The target was the RsbT co-antagonist protein RsbRD N-terminal domain-containing protein from Chlorobiaceae.

Target sequence: MSTTWDRVIRENRNEILRRWQEGVLDLFSEKIAPGSPIGAALADGMGMILDGFALGSERCSDGLERVARILAVHPIRPSRSMSMFMHLKTILLSVAPDGADSEACSSRIETLTLEAFDSFMAHREKIYQLKVEEALGRMHMLQRSVQS

Starting minibinder sequence: MTKEELVEAFKELLKKNGKYKESYDGDIDFFLKSILEILPDSSDEVLLKVAKEEAEIYYGPISD

Predicted starting complex, target first:
Amino acid sequence: MSTTWDRVIRENRNEILRRWQEGVLDLFSEKIAPGSPIGAALADGMGMILDGFALGSERCSDGLERVARILAVHPIRPSRSMSMFMHLKTILLSVAPDGADSEACSSRIETLTLEAFDSFMAHREKIYQLKVEEALGRMHMLQRSVQS
Amino acid sequence: MTKEELVEAFKELLKKNGKYKESYDGDIDFFLKSILEILPDSSDEVLLKVAKEEAEIYYGPISD
């Protein structure tokens, strides 16, 4: 797949990551400094995704999980969160030499987007399940207090 | 508890773990505001549990 993509990413890693982080931080409703705890955690996960990009989607899974977890705890719509991968595609195509395999890049981006969506939704549901369990527990207490 | 009480409780948790810095205050405020927006009408216990569990990605392992 991607000896060329592995080289493109390695040779442009800092520029790709800087531009990508900037775009992802724009998804948040308030400004977040790139070096803050939130900004740094995002950059770490995005760097893991970049390092695995040319090697296969399974090599990106730890980074995808980290980024998805961060985005899912903030009030960002799933579709808006997933748009970060369209931004990565744009960045990658802008730094690649003419003749780079754009179809391979697009295919990998699509796979990563779908996997990130699964991880984001799994994490968002885990957070909501705590609220559901609290509501069920409250109903349980009410049922016991009414029974004689 | 108020949002202010939630923020102070979370800061104390970070202090107990040696992970608090004053420069984090903006991120802490935004993080807890985000949780309150995603989990409206949730108990203080649920809010702190979510904050504690999700904070580990930013600050590393956290224990009571």

All structures and effects on binding described here are a model's estimates, and none was measured.

The first candidate carried E54L, in the binder's third helix, where E54 formed a salt bridge with target R69, hydrogen-bonded to H123 and lay against V73. Computed binding went down sharply. Leucine touched target I70 and V73 but made neither polar interaction, and binder E53 lost its backbone hydrogen bond to R69. The site appeared to need a side chain capable of hydrogen bonding.

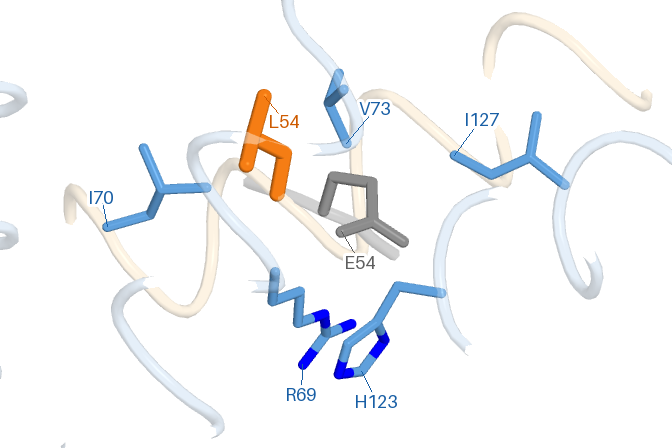
E54L near target R69, V73 and H123, with the old side chain gray, the new one orange and target residues blue. Throughout, dashed lines are the polar contacts of just the one model drawn; the discussion ignores those that don't recur across predictions.

D27F and S34T were made together in the second helix of the starting design. D27 had hydrogen-bonded to target S36 and the backbone of target I38, and S34 to target H74. The predicted loss was large, and the binder could not be placed reliably on the target. Phenylalanine cannot replace the aspartate's hydrogen bonds, a plausible cause, although the branched threonine may also have interfered.

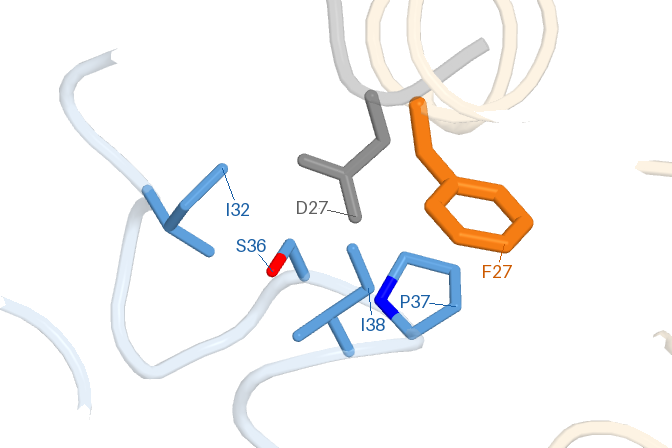
D27F beside target I32, S36, P37 and I38.

The next candidate combined S42H, at a loop residue that only grazed target K131 and E134, with I57F, at a third-helix residue resting against target R69 and I70. It was expected to be a much weaker binder. No dependable complex emerged, so crowding by either new ring remained a conjecture.

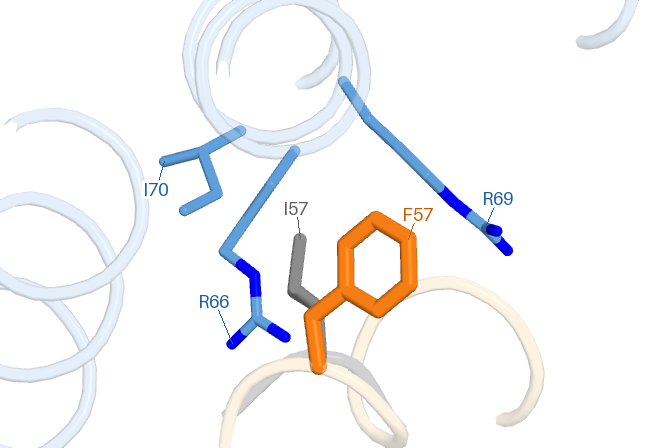
I57F with target R66, R69 and I70.

I35F enlarged a second-helix residue touching target V73, while P40N replaced a loop proline whose backbone hydrogen-bonded to target K131. Predicted binding was greatly reduced, and the binder's position became uncertain. The phenyl ring may have been too large, or the loop too flexible without proline.

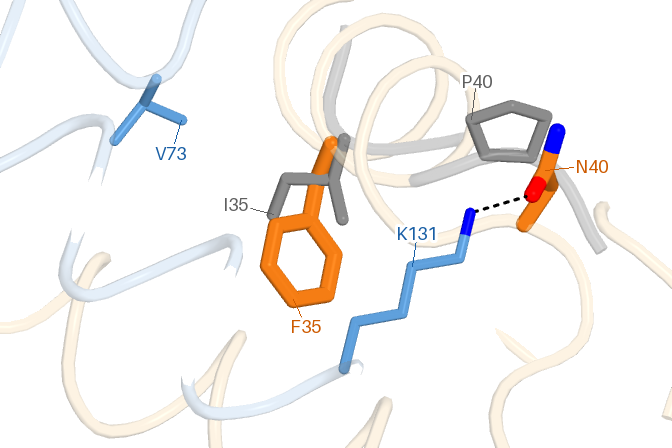
P40N and I35F with target V73 and K131.

Y24R and L39E introduced charges where second-helix Y24 had covered target P37 and loop residue L39 had lain against target I127, Y128 and K131. Computed binding fell steeply, leaving no trustworthy model of the complex. Burying a charge at either largely nonpolar contact would probably be costly, but the two effects were not separated.

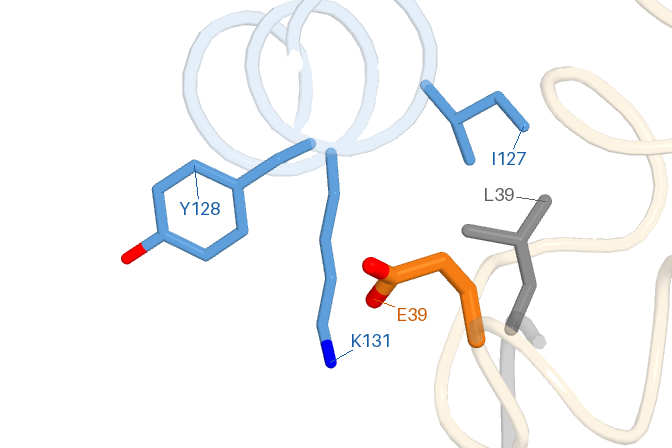
L39E next to target I127, Y128 and K131.

S34L alone replaced the serine that hydrogen-bonded to target H74. This was a large predicted loss, again without a well-defined binding arrangement. Leucine both removes the hydroxyl and adds bulk, suggesting that the space beside H74 suited a small polar residue.

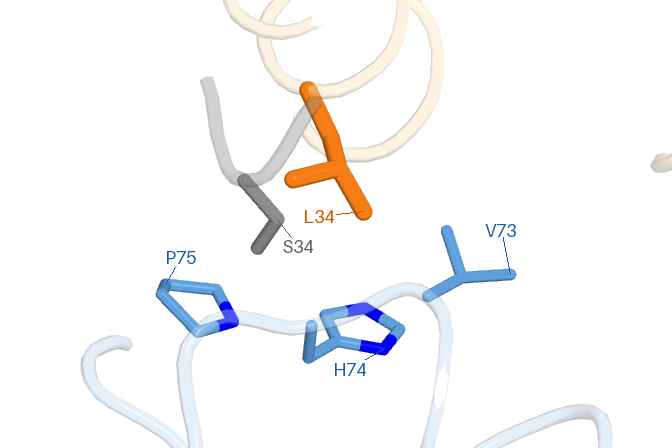
S34L beside target V73, H74 and P75.

F31L shortened a second-helix side chain that had rested on target V73. Predicted binding was improved, and this candidate became the working design. L31 only brushed target V73 and H74. The hydrogen bonds from binder P40 to target K131 and from binder Y58 to target H74 disappeared, as did the salt bridge between binder E54 and target R69. The contacts did not explain the gain, though a smaller residue may have let the helices settle more comfortably.

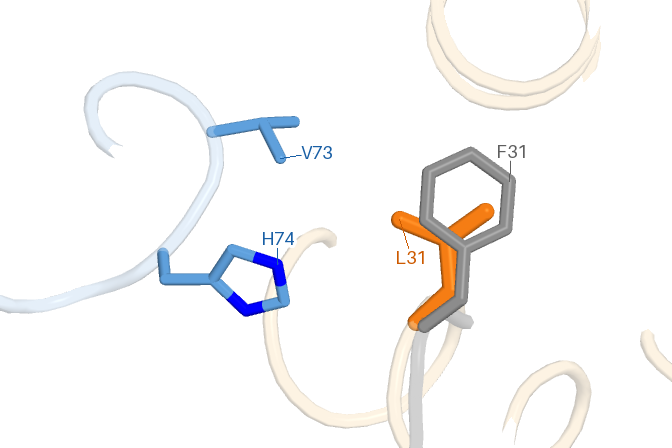
F31L with target V73 and H74.

I38Q and S42K were then introduced into the working design. Binder I38, at the end of the second helix, had contacted target V73, H74, P75 and Y128, whereas S42 lay at the fringe of the interface. Computed binding went down substantially. Q38 hydrogen-bonded to the backbone of target A72 and V73, and K42 to that of L130, but binder S43 lost its hydrogen bonds to target E134, and binder residues 38 and 39 both left Y128. The new polar contacts apparently did not compensate for the disturbed packing and loop.

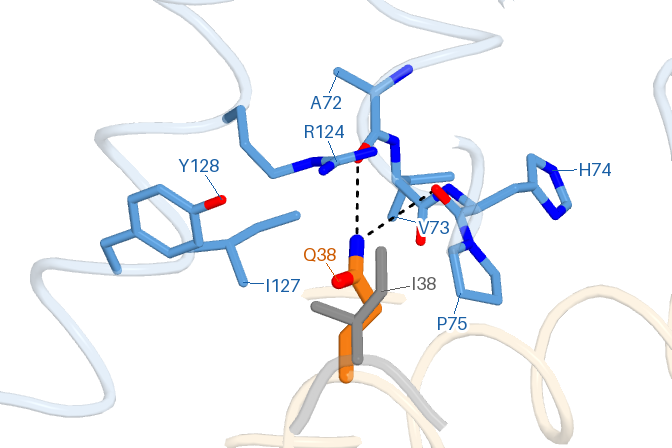
I38Q among target A72, V73, H74, P75 and Y128.

E54Q removed the charge from a glutamate that, in the working design, touched target V73 but no longer paired with R69. The candidate was expected to be a stronger binder and became the working design. Q54 kept the V73 contact and hydrogen-bonded to the backbone of R69. Unlike glutamate or leucine, the amide can donate a hydrogen bond, and it probably avoided the cost of partly burying an unpaired charge.

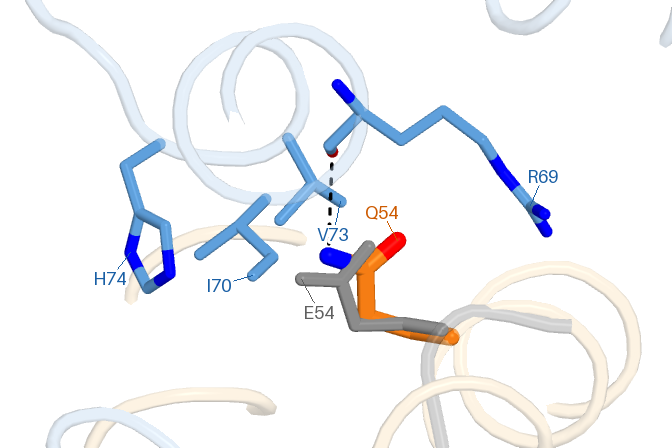
E54Q with target R69, I70, V73 and H74.

D27L was paired with I57Y, replacing the aspartate bonded to target S36 and I38 and the isoleucine lying against target R69 and I70. A large predicted loss followed. L27 touched only target P37, while Y57 retained its neighbors and reached target R66. The missing hydrogen bonds were the more visible explanation, although this candidate, like the earlier ones at these positions, isolated neither substitution.

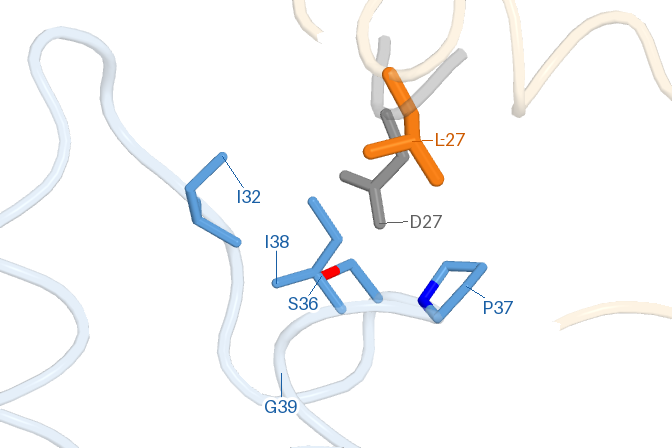
D27L beside target S36, P37, I38 and G39.

F30N and Y59F were tested together. In the second helix, F30 had contacted target F28, E30, I32 and H74, and in the third, Y59 had rested on target P37. Computed binding went up, and both substitutions entered the working design. N30 touched only target E30 and I32, F59 stayed on P37, and binder I57 regained contact with target R66. Dropping the tyrosine hydroxyl may have suited the nonpolar proline surface, but the gain could not be assigned to either change.

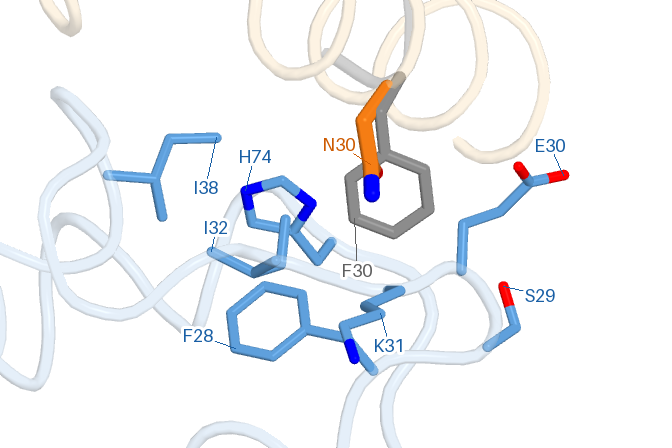
F30N with target F28, E30, I32 and H74.

E37Q neutralized a second-helix residue touching target P75, and L39W enlarged the loop residue against target I127 and K131. Predicted binding was essentially unchanged, and the pair was not retained. Q37 still touched P75, and W39 additionally reached target V73, R124 and Y128. However, binder I38 lost R124 and Y128, and binder E45 came close to the like-charged target E134. Tryptophan seemed partly to take over surface that its neighbor had already covered.

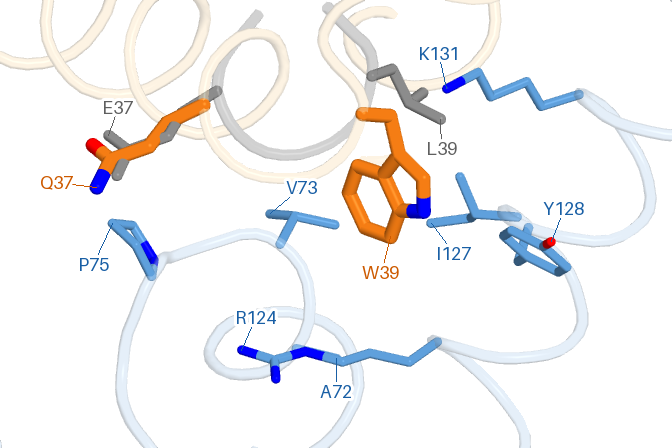
L39W and E37Q with target V73, P75, R124, I127, Y128 and K131.

N30F restored the ring at a position touching target E30 and I32, alongside L32I, at a second-helix residue with no lasting target contact. There was no clear predicted gain or loss, so the working design stood. F30 recovered target F28 and H74, while binder I32 remained out of contact. The ring's extra contacts thus seemed dispensable, which hinted, without proving it, that Y59F had contributed to the earlier gain.

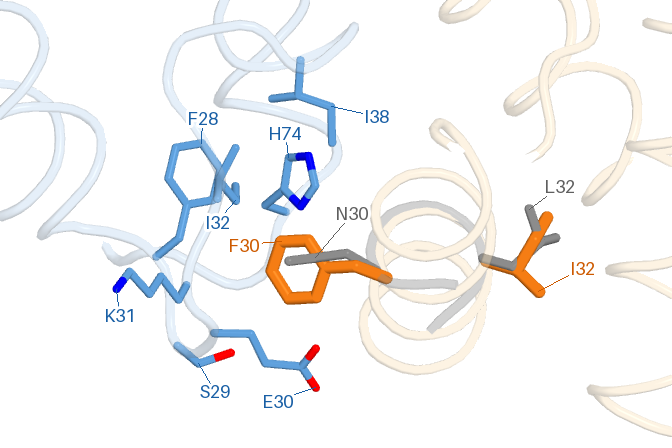
N30F and L32I with target F28, E30, I32 and H74.

V46S placed a hydroxyl early in the third helix, where valine had touched target L130 and E134. Computed binding stayed about level, and valine was kept. S46 hydrogen-bonded to E134 but no longer reached L130, so a polar contact appeared to offset the lost nonpolar one.

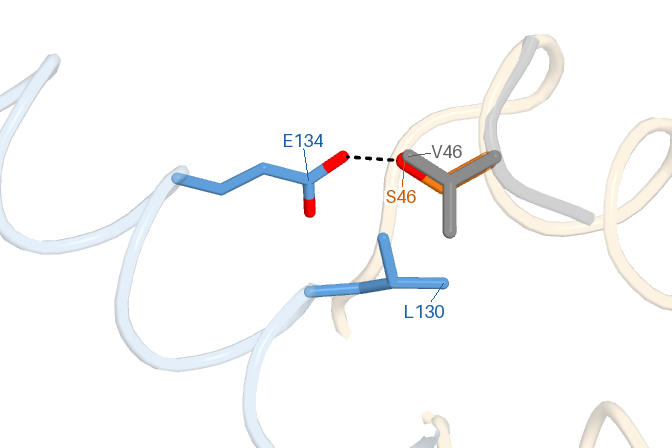
V46S beside target L130 and E134.

E37M replaced the glutamate lying against target P75. The candidate was expected to bind about as well as the working design and was not adopted. Methionine maintained that contact, although binder I38 lost target V73 and R124, and binder L39 lost K131. As with glutamine, the result suggested that P75 needed only the aliphatic part of the side chain.

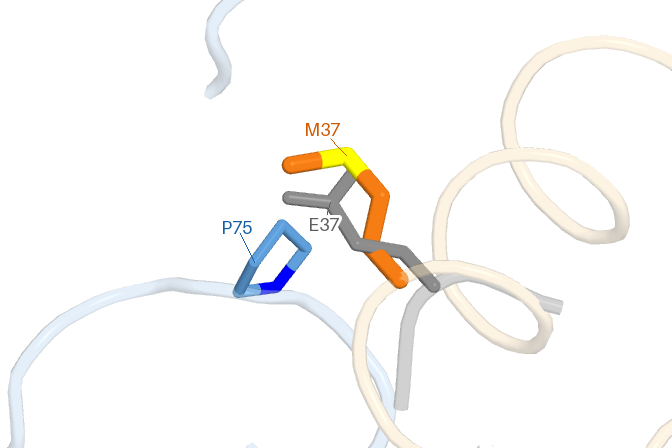
E37M next to target P75.

N30F, at the asparagine beside target E30 and I32, was also combined with I38L, at the isoleucine contacting target V73, H74, P75, R124 and Y128. Predicted binding was again little changed, and neither substitution was kept. F30 regained target F28 and H74, L38 exchanged H74 for I127, and binder D29 approached the like-charged target E30. Leucine probably preserved the hydrophobic filling of this site, which glutamine could not supply.

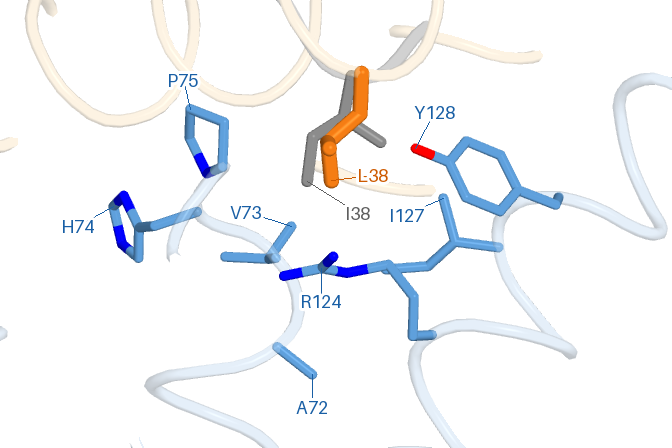
I38L among target V73, H74, P75, R124, I127 and Y128.

The best design overall carried F30N, F31L, E54Q and Y59F. It was expected to be a much stronger binder than the starting design, and its interface was modelled with confidence.

Final sequence: MTKEELVEAFKELLKKNGKYKESYDGDIDNLLKSILEILPDSSDEVLLKVAKEQAEIYFGPISD

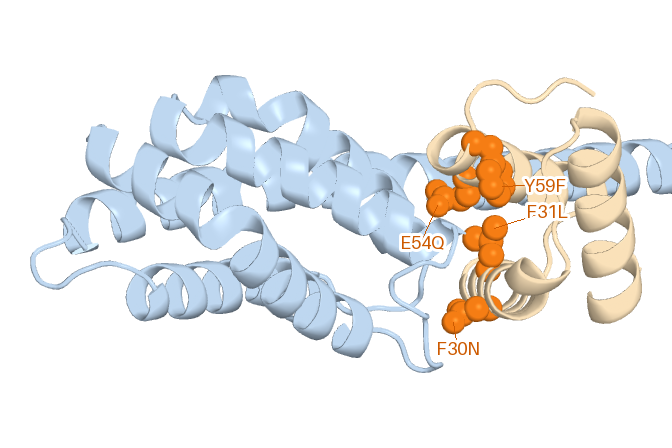
The final complex, with the target pale blue, the binder pale orange and side chains that differ from the start shown as orange spheres.

Taken together, the predictions favored a hydrophobic contact surface held by a few well-placed hydrogen bonds. The polar anchors were binder D27 at target S36 and the I38 backbone, a small serine at binder 34 beside target H74, and a neutral amide at binder 54 against the target R69 backbone. Binder K33 paired with target E30, and loop serines 42 and 43 engaged target E134. Aliphatic residues at binder 35 and 38 covered the target surface around V73, P75 and Y128, a hydrophobic residue at 39 met I127, and I57 lay against R69 and I70. Aromatic residues at binder 24, 58 and 59 surrounded target P37, and leucine was preferred to phenylalanine at binder 31. Binder positions 30, 37 and 46 accepted both polar and nonpolar residues.

The clearest substitutions to avoid were leucine at binder 34 or 54, each a large predicted loss on its own. Evidence from paired substitutions alone also argued against nonpolar residues at 27, rings at 35 or 57, glutamine at 38, charges at 24 or 39, bulky residues at 42 and asparagine in place of P40. Additional contacts did not by themselves improve predicted binding.